# Shaping a minibinder for a Sphingomonas ATPase

The target is an ATPase from Sphingomonas, possibly a single domain of it: MRLSLLALPLFLATPAPAEIVRASDTNFATRHKLTIAAPPAKVWETLIQPARWWDGAHTYSGSAANLTLDARPGGCWCEKTASGGVEHMRVVYLAANDTLRLTGGLGPLQAMPVIAVLTVTLKPSGAGTELTASYAVAGPGLAGIAAPVDGVLGGQWTRLKAAAER

The starting design is a 64-residue minibinder: MKLSKEEKRELLKFLEERMKYLMKRIKRRGPSSASRKDWKLYWKYFFLFIEVKQELLEDEAAEQ

Computed backbone of the complex, before any changes:
């Protein structure tokens, strides 16, 4: 008996992570999990400075340099614009190097009557970090919105990984 | 000129399909000037998609 199937190439491209946890007209959740080759303290320091990693193309002002995050309860993930500003999210819980939780409708969800919670957790993983980001949204008119949200957020977490690993 | 509810539903379907196509192309190409252009367009479609959905919700509420 010979298992010549031993020569079958393993698809080294990992399957896409499960990014949409649930989706309906009134509720959706996305989840992203990344391994980052940097310790939790460095990932945290990067995370709380969104100007260093958030894509400026996904801002109201066109520049990530206008983003700030006040990392304390009640603190704002804010953007300055030429004529005003945006509160993208507000901090509702944090444990440094461990968990950041915010509320707010990201991007065009700002104009929707929804409640949204972003939770980012950092766990040590060898010399690096396992980051999990969960975004849950509830409210009317959400059919078809999970996929675009998942796409934007996935791109942003990938940028955070790259920034934290420098 | 306002779109009918049916026209709004068709526009949502079109935008959803366009966003799926753009996301696939972005992932395939990786970082590049072409991918940056696709990201900008994706963002514009996403804002329009949300705007049309809100209008449709308002139209449906007005018919109650």
């Amino acid at each position: 008996m010979r298992l010549s199937l031993l020569a079958l190439p393993l698809f080294l491209a990992t399957p896409a992570p499960a990014e949409i946890v649930r989706a309906s007209d009134t509720n959706f959740a996305t989840r992203h999990k990344l391994t980052i080759a940097a310790p939790p303290a460095k990932v945290w320091e990067t995370l709380i400075q969104p100007a260093r990693w958030w894509d400026g193309a996904h801002t109201y002002s066109g520049s990530a340099a206008n983003l700030t995050l006040d990392a304390r309860p009640g603190g704002c993930w804010c953007e300055k614009t030429a004529s005003g500003g945006v509160e993208h999210m507000r901090v509702v819980y944090l444990a440094a190097n461990d968990t950041l939780r915010l509320t707010g409708g990201l991007g065009p969800l700002q104009a929707m009557p929804v409640i949204a919670v972003l939770t980012v957790t950092l766990k040590p993983s060898g010399a690096g970090t396992e980051l999990t980001a969960s975004y849950a949204v509830a409210g009317p008119g959400l059919a078809g919105i999970a996929a675009p949200v998942d796409g934007v957020l996935g791109g942003q977490w990938t940028r955070l990984k790259a920034a934290a690993e420098r | 000129m306002k779109l009918s509810k049916e026209e709004k539903r068709e526009l949502l379907k079109f935008l959803e399909e366009r966003m799926k196509y753009l996301m696939k192309r972005i992932k395939r190409r990786g970082p590049s000037s072409a991918s940056r252009k696709d990201w900008k367009l994706y963002w514009k479609y996403f804002f329009l998609f949300i705007e049309v959905k809100q209008e449709l919700l308002e139209d449906e509420a007005a018919e109650q």

The target site is largely nonpolar. Its helices present P108, A111, I145, P148, V149, G151 and V152, while loops add G107, M112, P140, G141, A143, G144 and a more polar stretch holding D55, H58 and Y60. The binder meets it mainly through helix 2, with M19 and M23 contributing from helix 1.

All structures and binding effects here come from computed models of the complex, not from measurements. Each variant makes substitutions in the running best, initially the starting design.

## 1. I50Y and K53R

On binder helix 2, I50 touches target P108, M112 and I145, while K53 meets target I145 and hydrogen-bonds to the A143 backbone. What do I50Y and K53R do?

The variant is expected to be a weaker binder. It has no reliable placement, so crowding by the larger tyrosine is only a possibility.

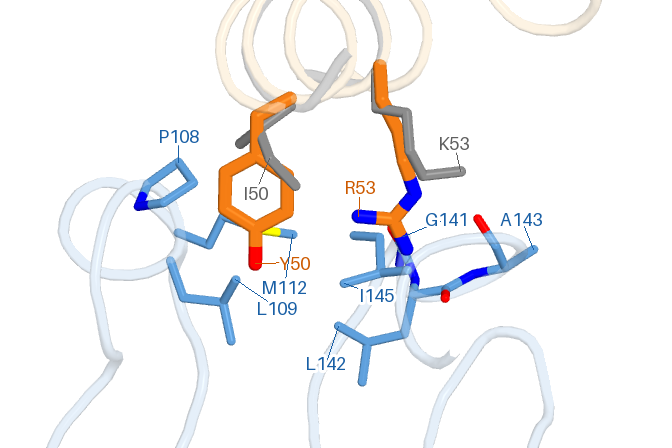
I50Y and K53R overlaid on the earlier pose, with old side chains gray, new ones orange, and target residues, including P108, M112 and A143, blue. These views use one predicted model apiece and draw its polar contacts as dashes; some don't hold up in repeat predictions, and the text doesn't count them.

## 2. F49E and I50L

Binder F49 lies against target G144 and I145, next to binder I50 and its nonpolar patch. How do F49E and I50L fare?

The modelled interface deteriorates, and the binder's position becomes uncertain. Glutamate may be costly to bury against nonpolar surface, though the leucine could also contribute.

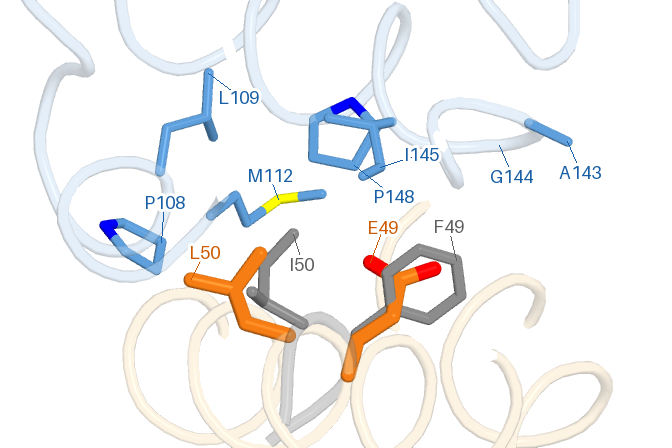
F49E and I50L overlaid on the earlier pose, near target P108, M112, G144 and I145.

## 3. K27Y and F49N

K27, on binder helix 1, has no steady target contact, whereas F49 covers target G144 and I145. What follows from K27Y with F49N?

Predicted binding weakens, with no dependable arrangement of the complex. The small, polar asparagine probably cannot replace the ring's broad nonpolar face.

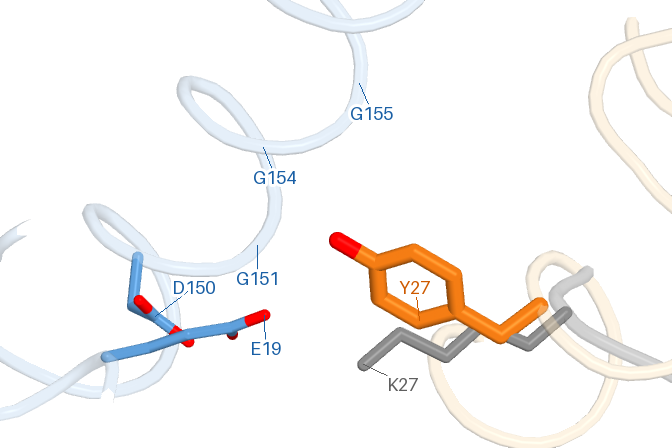
K27Y overlaid on the earlier pose, near target D150, G151 and G154.

## 4. Y42L and K53M

On binder helix 2, Y42 touches target P148 and V152 and hydrogen-bonds to the P148 backbone; binder K53 bonds to the target's A143 backbone. What is the effect of Y42L and K53M?

A weaker binder is expected, and its contacts are unresolved. Neither new side chain can donate those hydrogen bonds, which may be part of the cost.

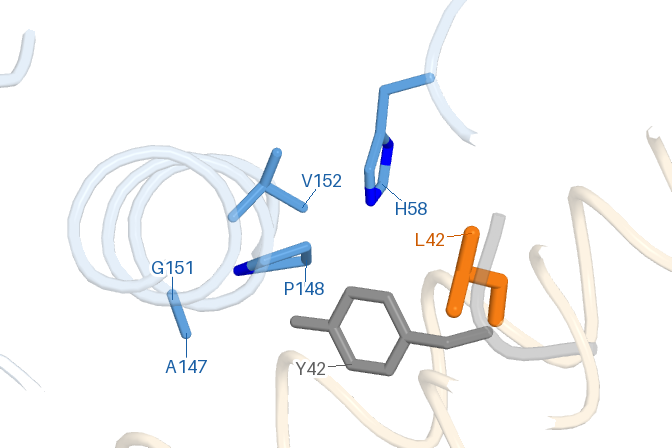
Y42L beside target P148, G151 and V152.

## 5. F49H and L57K

Binder F49 rests on target G144 and I145, and L57, farther along helix 2, meets target P140 and G141. What happens with F49H and L57K?

The modelled interface worsens, leaving no clear binding mode. Both substitutions add polarity where hydrophobic groups met the target, a plausible penalty.

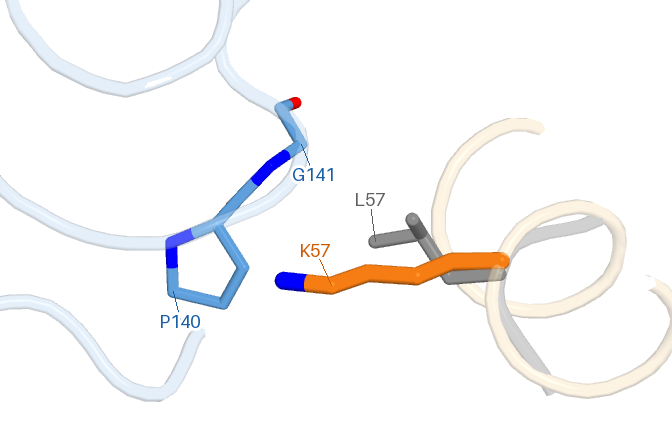
L57K overlaid on the earlier pose, near target P140 and G141.

## 6. W43D and I50V

W43, on binder helix 2, contacts target H58 and V152, while binder I50 touches target P108, M112 and I145. How do W43D and I50V compare?

This variant is expected to be a much stronger binder and becomes the running best, carrying both substitutions forward. Binder D43 hydrogen-bonds to target H58, V50 keeps target P108 and M112, and binder F47 gains target G107. A polar partner for histidine and reduced bulk may let the helix seat better, but neither substitution is tested alone.

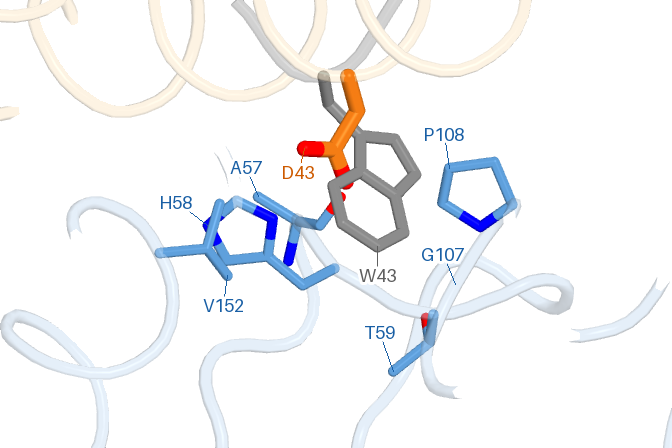
W43D beside target A57, H58 and V152.

## 7. D43T and F49M

Binder D43 now hydrogen-bonds to target H58, and F49 still covers target G144 and I145. Where do D43T and F49M lead?

The modelled interface deteriorates sharply. Binder T43 keeps the hydrogen bond, but M49 touches only target I145. Binder K53 loses target G141, while binder W39 gains target G151. Losing the flat ring, the negative charge or both may explain the decline.

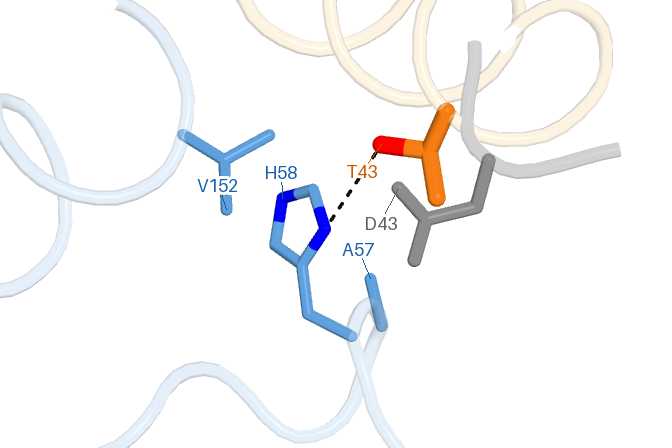
D43T beside target A57, H58 and V152.

## 8. F46L and K53I

F46, central to binder helix 2, sits among target P108, I145, P148 and V149. Binder K53 contacts target G141, I145 and the A143 backbone. What comes of F46L and K53I?

Much weaker binding is predicted, without a trustworthy placement. Leucine may underfill the central patch, and isoleucine cannot supply lysine's hydrogen bond.

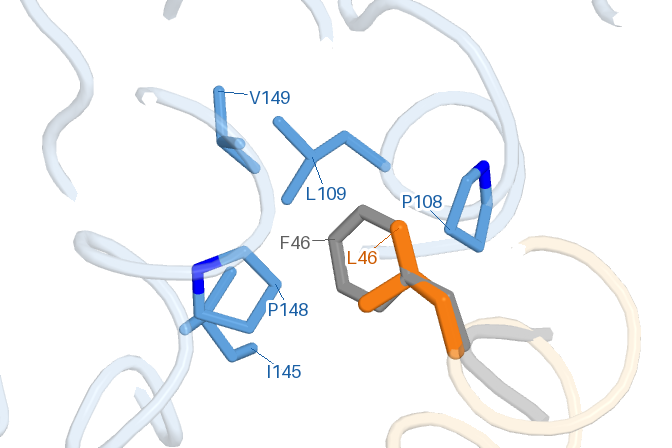
F46L among target P108, I145, P148 and V149.

## 9. F46L and Q54F

Q54, on binder helix 2, only grazes target A111, M112 and P113, while F46 occupies the central patch. What if F46L is paired with Q54F?

The variant is expected to be a far weaker binder. Binder L46 retains target P108 and P148 but loses I145 and V149, and F54 touches target P113. Binder W39 gains target G151, and Y42 hydrogen-bonds to the target's P148 backbone. These gains apparently cannot offset the thinner central packing.

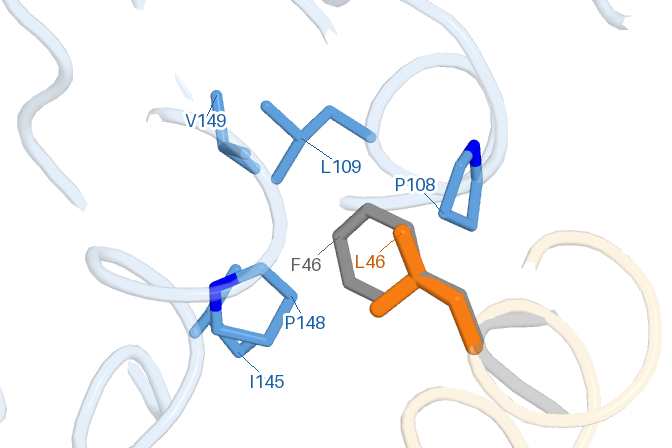
F46L with target P108, L109, I145, P148 and V149.

## 10. F46H and V50K

Binder F46 and V50 share target P108, with V50 also touching target M112. How does the complex respond to F46H and V50K?

Its modelled interface deteriorates greatly, and no settled orientation emerges. Burying a polar ring and a charge against this hydrophobic surface is probably unfavorable.

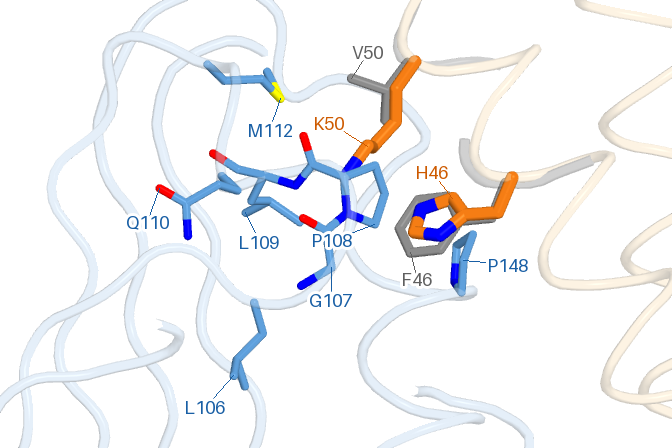
F46H and V50K overlaid on the earlier pose, near target P108, M112 and P148.

## 11. F47L and V50L

F47, on binder helix 2, lies against target Y60, G107 and P108, and V50 against target P108 and M112. What do F47L and V50L change?

A much weaker binder is expected, with contacts too uncertain to describe. Both substitutions remain hydrophobic, suggesting that shape matters too.

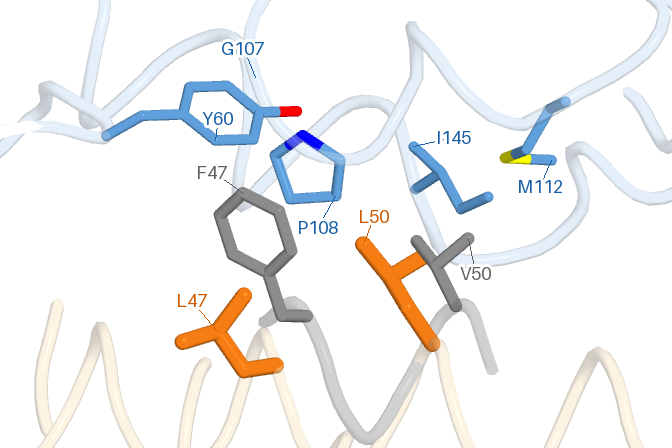
F47L and V50L beside target Y60, G107, P108 and M112.

## 12. E16L and K40S

E16, on binder helix 1, brushes target G144, and K40, on helix 2, touches target A57. What results from E16L and K40S?

The modelled interface deteriorates. Binder L16 settles against target G144, but S40 makes no steady contact and binder K53 loses target I145. The losses may outweigh the added packing.

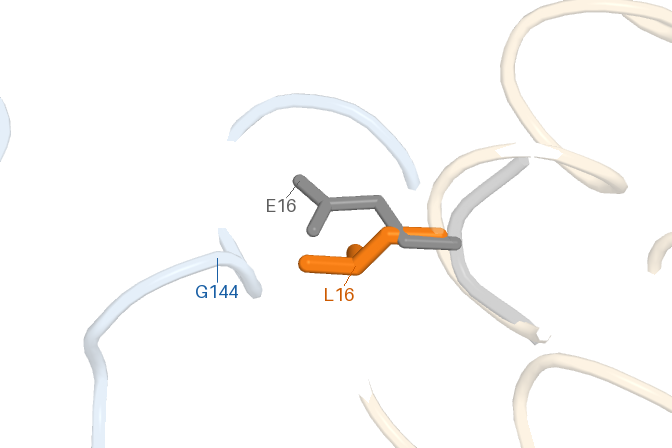
E16L beside target G144.

## 13. D43E and F47Y

Binder D43 bonds to target H58, while F47 meets target Y60, G107 and P108. How do D43E and F47Y perform?

Predicted binding is far weaker, and the binder cannot be placed reliably. Glutamate's extra length or tyrosine's hydroxyl may disrupt a close fit.

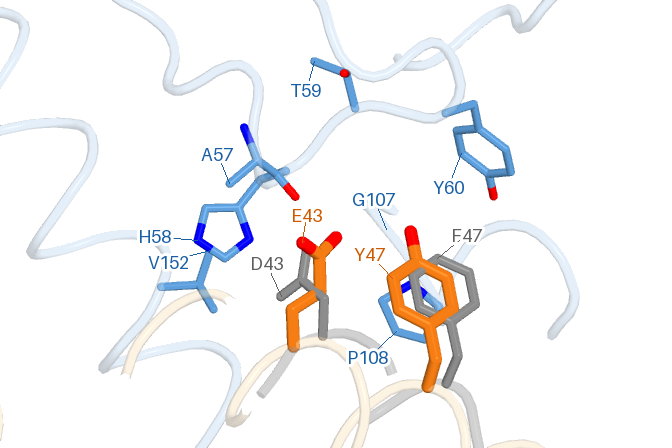
D43E and F47Y beside target H58, Y60, G107 and P108.

## 14. E16R and D43E

Binder E16 skims target G144, and D43 partners target H58. What happens when E16R accompanies D43E?

The modelled interface worsens substantially, with no well-defined geometry. Both variants containing E43 fare poorly, hinting that reach matters as well as charge, although the accompanying substitutions could be responsible.

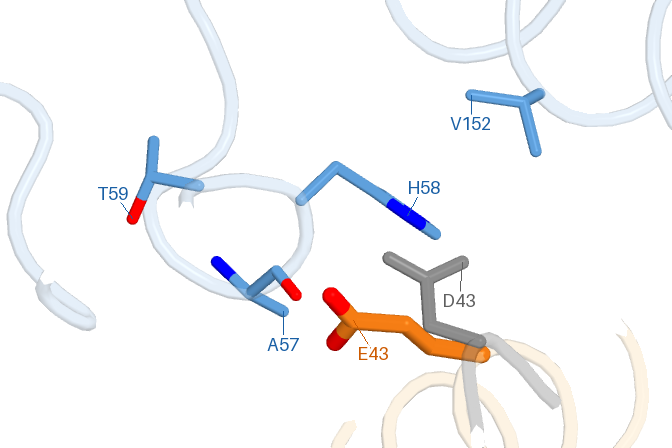
D43E beside target A57, H58 and T59.

## 15. F46Y and F49Y

Binder F46 fills the patch around target P108 and V149, and F49 covers target G144 and I145. What is the result of F46Y and F49Y?

The variant is expected to bind much more weakly, and its docking is uncertain. The rings remain, so the added hydroxyls may lack room or hydrogen-bond partners.

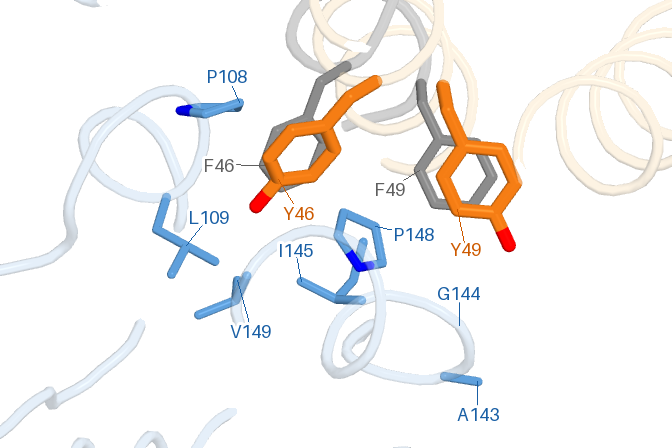
F46Y and F49Y beside target P108, G144, I145 and V149.

## 16. F46R and F47G

Binder F46 and F47 both touch target P108, extending toward target V149 and Y60 respectively. What do F46R and F47G bring?

They bring a steep deterioration in the modelled interface, with no credible placement. Arginine puts charge on a nonpolar patch, while glycine removes a ring and may loosen the helix.

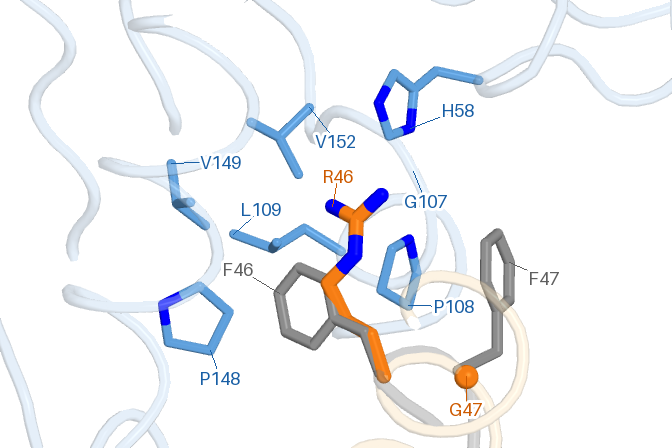
F46R and F47G overlaid on the earlier pose, near target G107, P108, P148 and V149.

## 17. F49S and L57P

Binder F49 contacts target G144 and I145, while L57 lightly meets target P140. How do F49S and L57P turn out?

A far weaker binder is predicted, its position unresolved. Serine probably leaves nonpolar surface uncovered, and proline may distort helix 2.

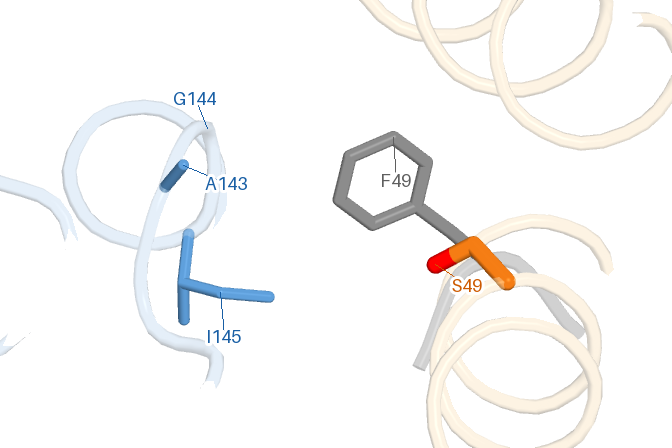
F49S beside target A143, G144 and I145.

## 18. Y42H and Q54L

Binder Y42 touches target P148 and V152, and Q54 grazes target A111, M112 and P113. What follows from Y42H and Q54L?

The modelled interface improves greatly, making this the running best. Binder H42 keeps target P148, and L54 rests against target A111 and M112. Binder R36 gains target A57, W39 gains target G151, and M23 shifts from target G151 to P148. Leucine plausibly extends the hydrophobic contact while the smaller histidine lets neighbors settle, but their contributions cannot be separated.

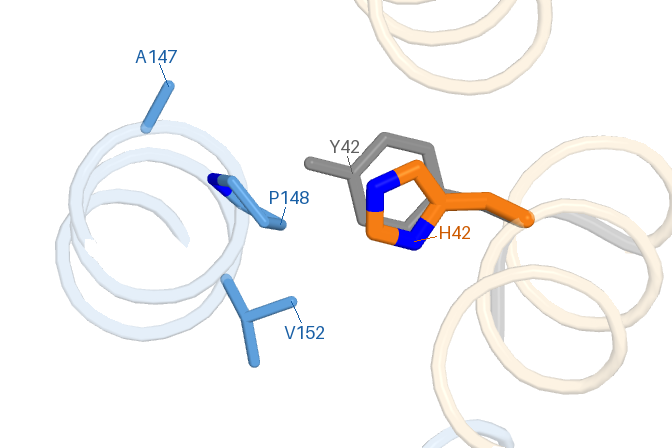
Y42H beside target A147, P148 and V152.

## The resulting design

The best design overall carries Y42H, W43D, I50V and Q54L: MKLSKEEKRELLKFLEERMKYLMKRIKRRGPSSASRKDWKLHDKYFFLFVEVKLELLEDEAAEQ

Its interface is confidently modelled, and it is expected to be a much stronger binder than the starting design.

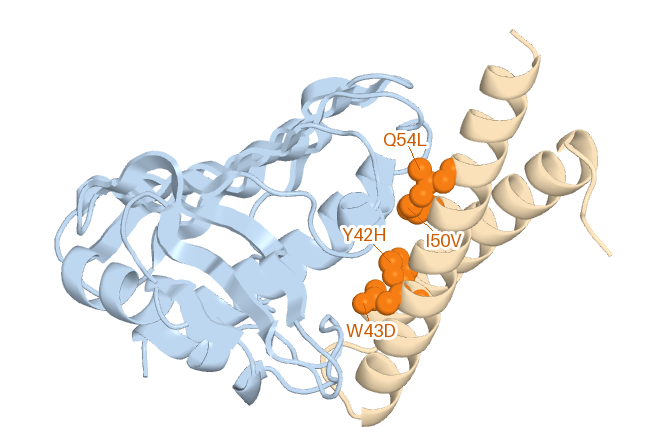
The final complex, with the target pale blue, the binder pale orange and side chains that differ from the start as orange spheres.

## What this target wants

The predictions favor a helix with a phenylalanine core: binder F46 among target P108, I145, P148 and V149, F47 against target Y60, G107 and P108, and F49 over target G144 and I145. Beside it, they favor compact valine at binder position 50 and leucine at 54, both reaching target M112.

Around that core, the favored design uses polar side chains. Binder D43 hydrogen-bonds to target H58, R36 forms a salt bridge with target D55, and K53 bonds to the target's A143 backbone. Binder H42, M19 and M23 gather around target P148, while W39 covers target H58, G151 and V152.

Because substitutions come in pairs, preferences at single positions remain inferences. With that caution, the predictions argue against replacing the binder's core phenylalanines, even with leucine or tyrosine, and against leucine, tyrosine or lysine at 50, glutamate or threonine at 43, and giving up K53. They favor closely fitting nonpolar side chains in the center, with charges at the rim where the target offers partners.